Substitutions in a nanobody designed against the toxin ParE1/3/4

The nanobody covered a largely helical surface of the bacterial toxin ParE1/3/4, where a patch of alanine, valine and leucine side chains lay between acidic residues. All structures and effects were computed rather than measured, each outcome coming from a comparison of predicted interfaces.

Target sequence: MSVRGKRVVLRREAVRSIDDAVDHYLQEAGAAVALKFVAALEEAWRHLRDFPSTGALRYGAELTIPGLRFWPLNKFPYLVFYIEREDEVDVLLVLHGSRDIPASLQADA

Starting binder sequence: QVQLQESGGGLVQAGGSLRLSCAASGRTFSIKAVGWFRQAPGKEREFVAAINLRTGGTNYADSVKGRFTISRDNAKNTVYLQMNSLKPEDTAVYYCAALAKPERVGSFLYWGQGTQVTVSS

In silico complex, binder last:
């Protein structure tokens, strides 16, 4: 029996953006911060699996990306950008909130 | 693809010492860092110590600095937490966690099952 929500799937660009963030934290802040960052991602995956419609819709219309939502990481200045699909939660990118969000999403699309 | 097994927990008097082990198996070469976390009943899991496996750099929570030491034995794929001058407030389930190169959901962070440490006054 399964009571779980939709499977969370990472696009190649999302994996790359996460790996970059992890390496940044490992180099600049140490293993403790990098571990906490990934733990926050795991918490976000669990939330989006069960509650994919709770992310904010702010950027979708501006960027002509229908259904684009974001979910902020707990205690980190990163946003998880995703689209809820019929059978999955499609994670496009994980970006630092100080980045130029429109430019980052257009460049990686 | 990484499995972690903690050991070395138990009951100890305040002021005493314990050494925890976190043995890794599977794709251990993908591990970038290992950390120790703990969770007392009714509390959030909290960070204790971590080691960067590429550089050897270490980090500690303020509450354990000077008392706990994280170290590694690469030949055994094992990370240790030496805990000295233990206090009743150190009582918790201790978990090790391994940070691996990300590929997909579920391949970033691996957790052991935990080992109980109980410090009596």
């Amino acid at each position: 029996m399964s009571v779980r929500g939709k499977r969370v799937v990472l696009r190649r660009e999302a994996v790359r953006s996460i790996d970059d963030a992890v390496d940044h934290y490992l180099q600049e802040a140490g293993a403790a911060v990098a571990l906490k960052f990934v733990a926050a991602l795991e918490e976000a995956w669990r939330h989006l699996r069960d509650f994919p419609s709770t992310g904010a819709l702010r950027y979708g219309a501006e960027l002509t990306i229908p259904g684009l939502r974001f979910w902020p990481l707990n205690k980190f200045p990163y946003l998880v950008f995703y689209i809820e699909r019929e059978d999955e939660v499609d994670v496009l990118l994980v970006l630092h909130g100080s980045r130029d969000i429109p430019a980052s999403l257009q460049a990686d699309a | 693809q990484v499995q972690l097994q903690e050991s070395g927990g138990g009951l100890v008097q305040a002021g005493g010492s314990l050494r925890l082990s976190c043995a890794a198996s599977g794709r251990t070469f993908s591990i970038k860092a290992v950390g120790w976390f703990r969770q007392a009943p009714g509390k959030e899991r909290e960070f204790v110590a971590a080691i960067n496996l590429r550089t050897g750099g270490t980090n500690y929570a303020d509450s354990v600095k000077g008392r706990f030491t994280i170290s590694r034995d690469n030949a055994k794929n094992t990370v240790y937490l030496q805990m000295n001058s233990l206090k009743p407030e150190d009582t918790a389930v201790y978990y090790c966690a391994a940070l691996a190169k990300p590929e997909r959901v579920g391949s970033f962070l691996y957790w052991g099952q935990g080992t109980q440490v109980t410090v009596s006054s």

Numbering ran sequentially along each chain, without an antibody scheme. Each round changed the best binder so far, called the reference, which at first was the starting design.

Round 1 made A97P at the base of CDR3, where the alanine only grazed target L35. The variant was set against the reference, and its predicted binding was indistinguishable, so the reference stayed. Proline grazed the same leucine. Farther along the loop, binder R104 and S107 gained hydrogen bonds to target L10 and E42, respectively, while binder L99 and V105 lost some packing, possibly an even trade.

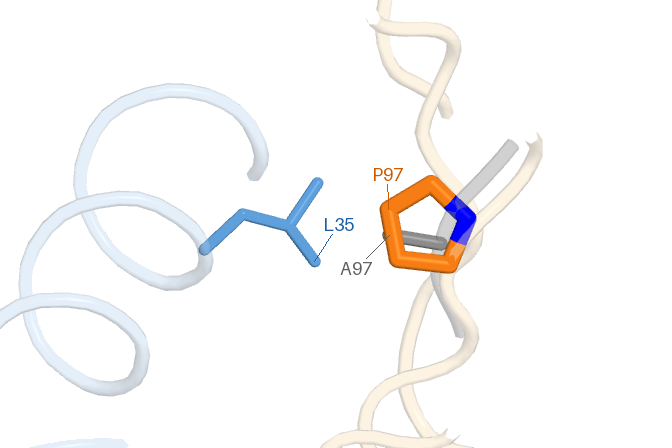
A97P beside target L35, with the old side chain in gray, the new one in orange and the target in blue. Dashes in these pictures mark polar contacts in a single prediction; only those that persist from model to model count as bonds in the text.

Round 2 made A50L in CDR2, where the alanine rested against target A31. Predicted binding, given A50L, dropped, and the alanine was kept. Leucine reached target L35 as well as A31, but binder F47 lost target K36, and binder N59 lost its hold on target A32. The larger side chain probably pushed its neighbors away from the helix.

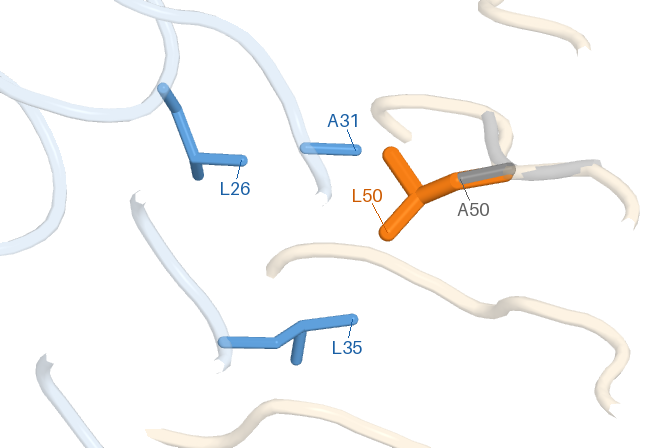
A50L near target L26, A31 and L35, with the old binder laid onto the new pose.

Round 3 made N52F+R54K+N59I in CDR2. N52 had brushed target L26 and A31, and R54 target D23 and L26. N59 had hydrogen-bonded to the backbone of target A31 and A32 and packed against the latter. Placed in the reference, the set shifted predicted binding very unfavorably and was discarded. The variant could not be reliably positioned on the target. Isoleucine cannot make asparagine's side-chain hydrogen bonds, a plausible cause, although the substitutions were not separated.

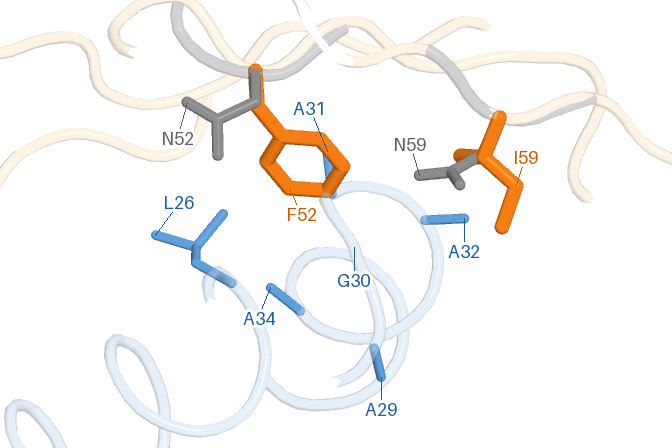
N59I and N52F near target L26, G30, A31 and A32, with the variant laid onto the earlier design's pose.

Round 4 made A50L+K101N+V105P. A50 had touched target A31, while in CDR3, K101 had formed a salt bridge with target D19 and V105 had lain against target V8, L10 and W45. Set against the reference, the variant was inferior in predicted binding and was dropped. Proline kept valine's partners and leucine added target L26, but asparagine scarcely reached target D19, and binder F47 and N59 again lost contacts. Either crowding at position 50 or the missing salt bridge could have contributed.

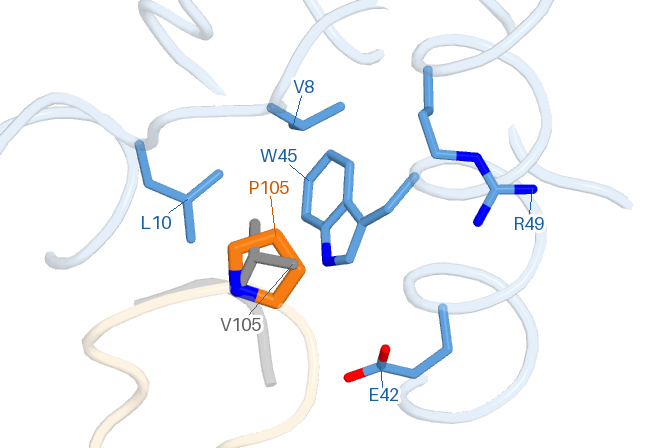
V105P with target V8, L10, E42, W45 and R49.

Round 5 made L109S in CDR3, where the leucine lay across target V38, A39 and E42. With this substitution, predicted binding stayed level, and the reference was unchanged. Serine hydrogen-bonded to target E42 through both side chain and backbone, and the backbone of binder F108 joined in. Polar contacts with the glutamate may have made up for the lost packing.

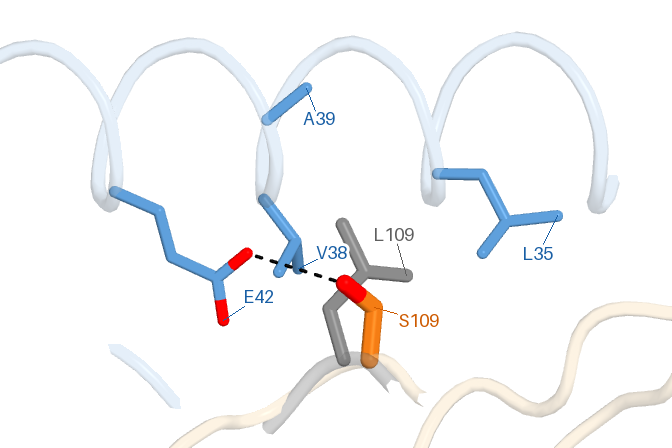
L109S with target L35, V38, A39 and E42.

Round 6 made G35K+R54K+F108Y. G35 in CDR1 had marginal contact with target L35, as R54 did with target D23 and L26, while F108 in CDR3 sat among target L10, I18, V38 and L41. Together the substitutions moved predicted binding sharply downward, and none was kept. Binder K35 pressed on target L35, and binder K54 found no stable partner. Tyrosine touched target I18, V38, E42 and W45, hydrogen-bonding to the tryptophan. Binder F47 and N59 lost contacts once more. A long, charged side chain against target L35 was a likely burden, though not an isolated one.

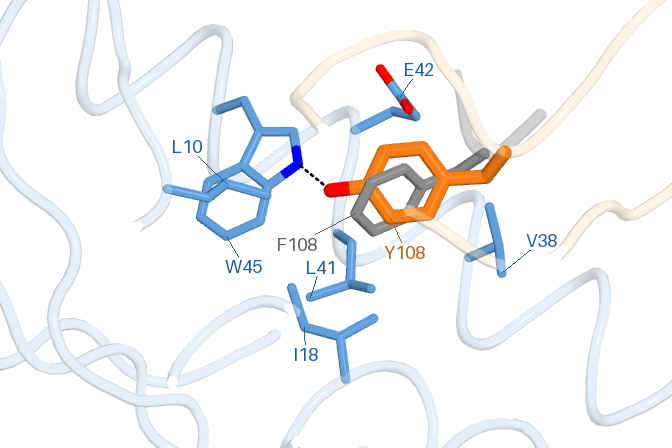
F108Y among target L10, I18, V38, L41, E42 and W45.

Round 7 made V105M, replacing the valine that touched target V8, L10 and W45. Compared with the reference, the variant was indistinguishable in predicted binding and was not adopted. Methionine lay against target R7 and V9 instead, and neighboring binder residues gained hydrogen bonds to target L10 and E42, while some packing was lost elsewhere. This part of CDR3 seemed to have several arrangements of similar worth.

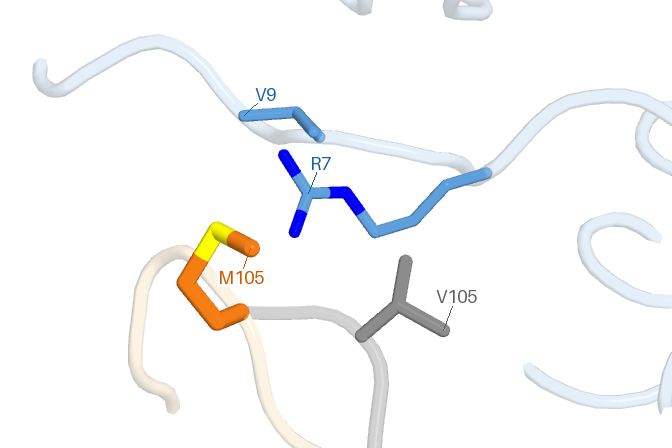
V105M near target R7 and V9, with the old binder laid onto the new pose.

Round 8 made N52L+L99T+F108L. N52 had skimmed target L26 and A31, L99 in CDR3 had covered target V22, L26, A34 and V38, and F108 had met target L10, I18, V38 and L41. Modelled binding, given all three, held level, and the reference stood. Binder L52 packed against target L26 and A31, threonine against target L35, and binder L108 kept the phenylalanine's partners except target L10. Added packing in CDR2 may have offset the smaller CDR3 side chains.

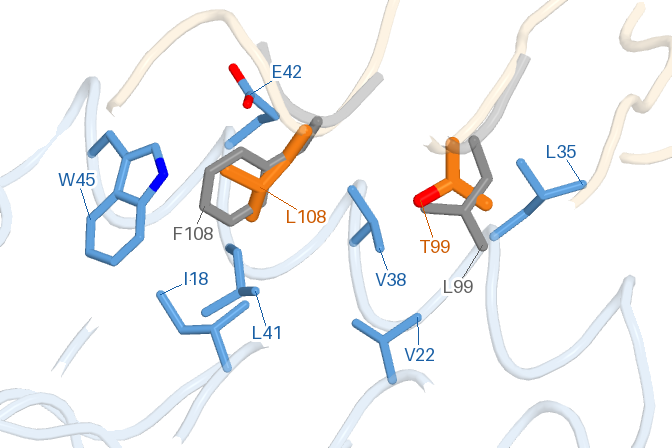
F108L and L99T near target I18, V22, L35, V38 and L41.

Round 9 made N52F alone, at the asparagine lightly touching target L26 and A31. Placed in the reference, it left predicted binding where it was and was not retained. The ring settled on target L26 while binder L99 lost that contact, perhaps an even exchange. The large loss in round 3 therefore seemed to require R54K, N59I or the combination.

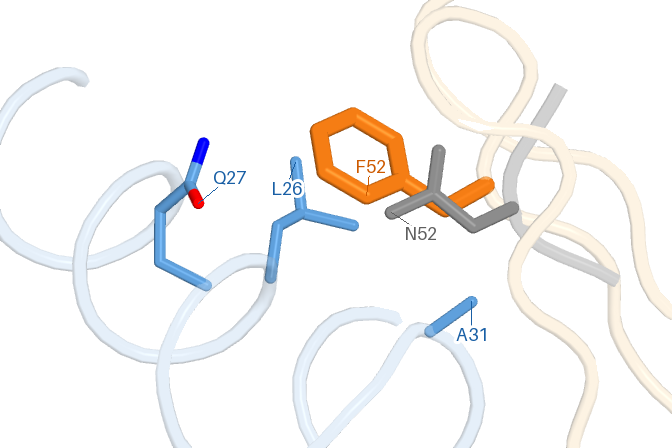
N52F with target L26, Q27 and A31.

Round 10 made V34I in CDR1, where the valine hardly reached target L35. The variant's predicted binding could not be told from that of the reference, and valine stayed. Isoleucine was just as peripheral, so its extra methyl group apparently offered the target nothing.

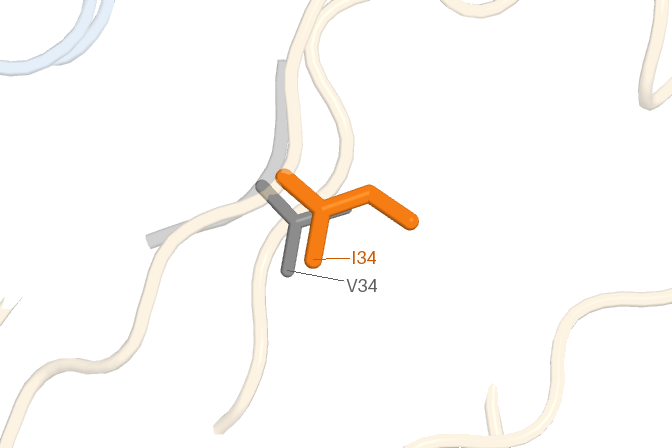
V34I, with no target residue close enough to be drawn.

Round 11 made I51V in CDR2, where the isoleucine had only glancing contact with target A31. Computed binding stayed level, leaving the reference in place. Valine made the same faint contact, which suggested that this side chain had little direct role at the interface.

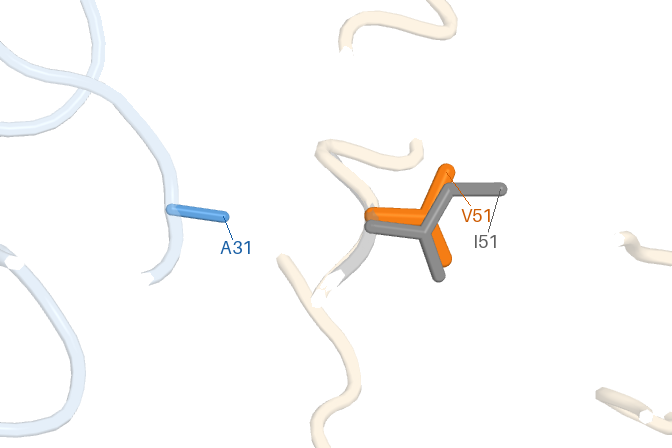
I51V beside target A31.

Round 12 made L99K, replacing the leucine over target V22, L26, A34 and V38. The substitution shifted predicted binding very unfavorably and was discarded. Lysine formed a salt bridge with target D19 and still touched target V22 and V38, but it gave up target L26 and A34, and binder P102 and V105 lost packing. Since threonine had been tolerated in round 8, albeit with other changes, the likely cost was placing a charge on a nonpolar patch, which the salt bridge did not repay.

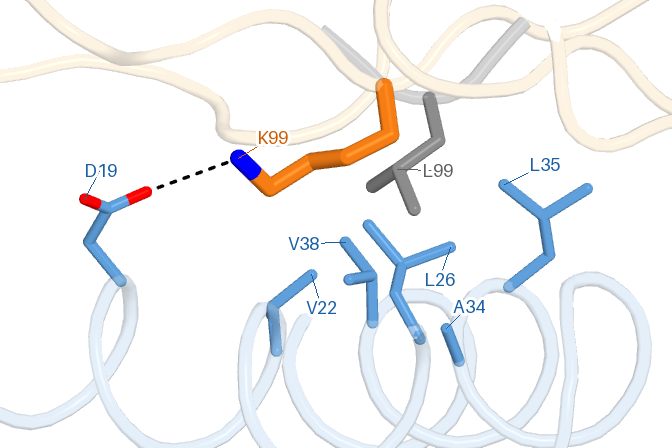
L99K with target D19, V22, L26, A34, L35 and V38.

Round 13 made S107W in CDR3, where the serine had no lasting contact with the target. The variant was set against the reference, and its predicted binding was superior, so it became the new reference. Tryptophan lay across target D19, V22 and L26, hydrogen-bonding to target D23 through its side chain and to target D19 through its backbone. Indole offers a broad nonpolar face and an NH donor, which probably suited a helix bearing aliphatic and acidic residues side by side. That apparently outweighed the packing lost by binder L99 and V105.

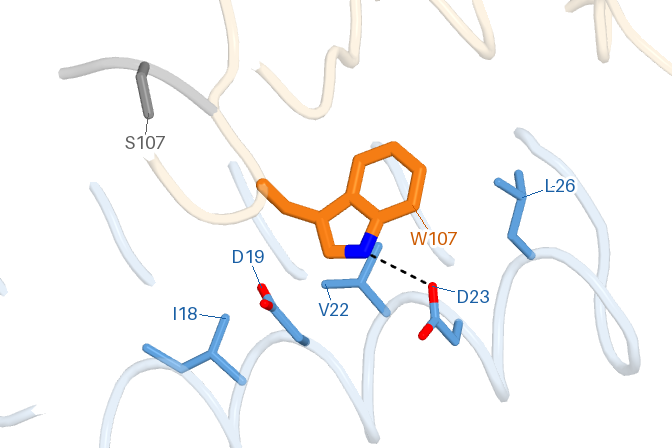
S107W near target D19, V22, D23 and L26, with the old binder laid onto the new pose.

Round 14 made A97H in the reference now carrying S107W. The alanine still only grazed target L35. Predicted binding, given A97H, fell steeply, and the alanine was kept. Histidine packed against that leucine with no contacts lost elsewhere, so the contacts did not explain the fall. As compact proline had been tolerated earlier, a bulky polar ring may have been hard to bury here.

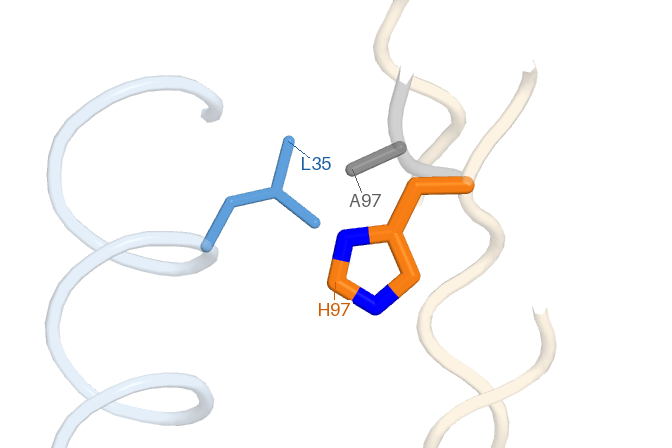
A97H beside target L35.

Round 15 made N52M, where the asparagine still skimmed target L26 and A31. In the reference, it left expected binding where it was, and it was not carried forward. Methionine packed against both residues, and binder L99 regained target L26. As with leucine and phenylalanine, extra nonpolar contact from position 52 seemed to bring little net benefit.

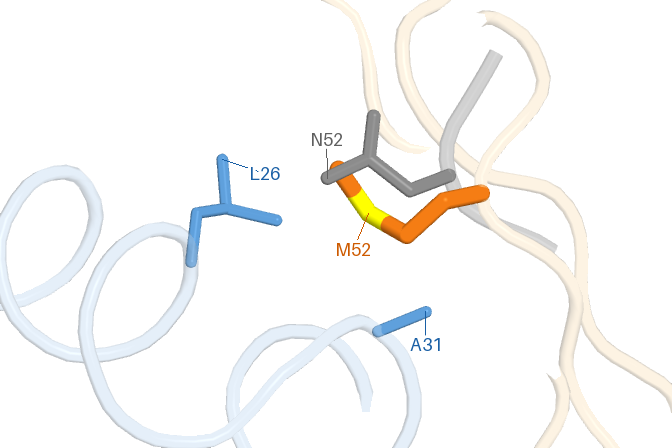
N52M with target L26 and A31.

Round 16 made K32A+I51F+N52H. Binder K32 in CDR1 had formed salt bridges with target D19 and D23 in the starting design, but in this reference it merely brushed target L26. I51 grazed target A31, and N52 target L26 and A31. Against the reference, the variant proved superior in predicted binding and replaced it. The new alanine packed against target L26, while phenylalanine remained peripheral. Histidine hydrogen-bonded to the backbone of target L26 and rested on target G30 and A31. Binder A33 gained target A31, and binder L99 regained target L26. Trimming an idle lysine and adding a backbone hydrogen bond may have allowed a closer fit, but no single substitution could be credited.

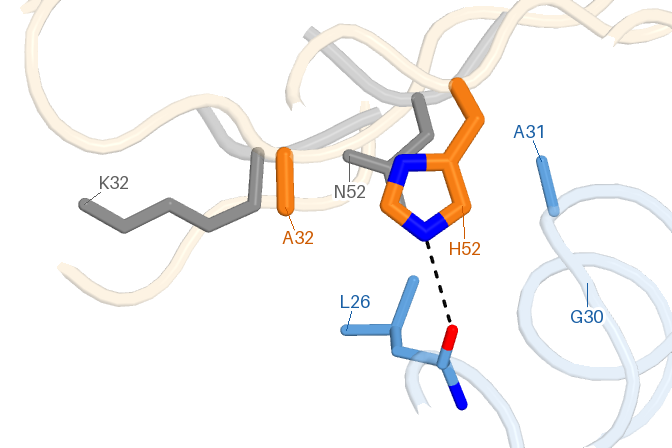
N52H and K32A with target L26, G30 and A31.

Round 17 made V34A in this new reference, where the valine remained at the fringe of target L35. Predicted binding stayed level, and valine was retained. Alanine had the same slight contact. With both a larger and a smaller residue tolerated, binder position 34 appeared to contribute little directly.

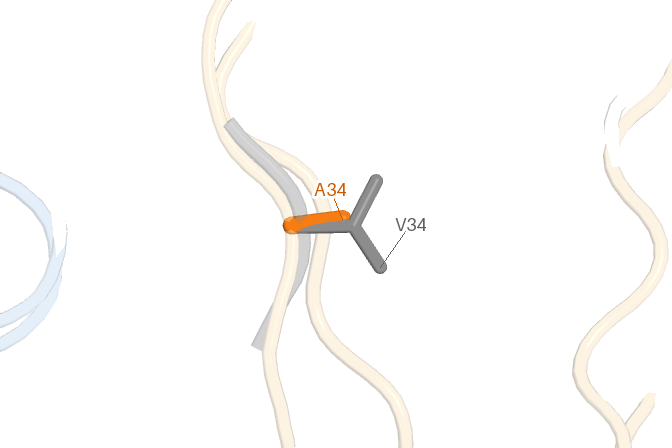
V34A, with no target residue near enough to be shown.

Round 18 made A33W in CDR1, where the alanine nestled against target A31 and L35. Placed in the reference, it shifted predicted binding very unfavorably and was dropped. No dependable arrangement of the complex emerged, so there were no new contacts to read. Tryptophan most likely could not fit where a methyl group already met the helix.

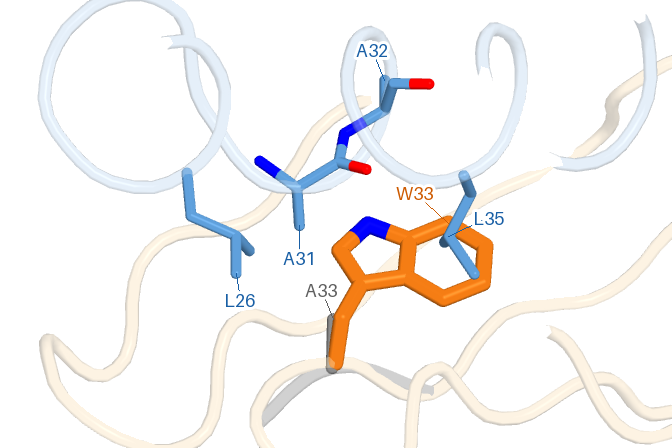
A33W near target L26, A31, A32 and L35, with the variant laid onto the earlier design's pose.

The best design overall came from round 16 and carried K32A+I51F+N52H+S107W. Its predicted binding was far better than that of the starting design, and its interface was modelled with confidence.

Final binder sequence: QVQLQESGGGLVQAGGSLRLSCAASGRTFSIAAVGWFRQAPGKEREFVAAFHLRTGGTNYADSVKGRFTISRDNAKNTVYLQMNSLKPEDTAVYYCAALAKPERVGWFLYWGQGTQVTVSS

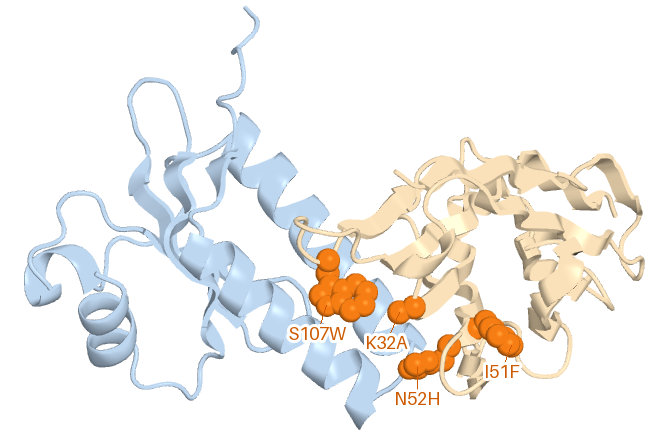
The whole final complex, with the target in pale blue, the binder in pale orange and the side chains that differ from the start as orange spheres.

On the helix bearing target D19, V22, D23 and L26, the predictions favored broad packing combined with hydrogen bonding. Tryptophan at binder position 107 supplied both and was the only substitution to give a gain by itself. Nearby, binder L99 covered target L26, A34 and V38, and binder K101 paired with target D19. Around target G30, A31, A32 and L35, the favored binder surface was low and close-fitting, with alanines at 33 and 50, backbone-binding polar groups from H52 and N59, and framework packing from F37 and F47. Histidine at 52 was favored as part of a set with alanine at 32 and phenylalanine at 51. Target E42 was met by binder L109 and W111, and a hydrogen-bonding serine at 109 had served about as well as leucine in the starting design.

The predictions argued against bulk at binder positions 33 and 50, histidine at 97 and lysine at 99, even where the new side chain added a contact. G35K, R54K, N59I, K101N, V105P and F108Y appeared only in losing combinations, so their individual effects remained uncertain. The substitutions tried singly at binder positions 34, 51 and 105, like the nonpolar ones at 52, made little difference to predicted binding.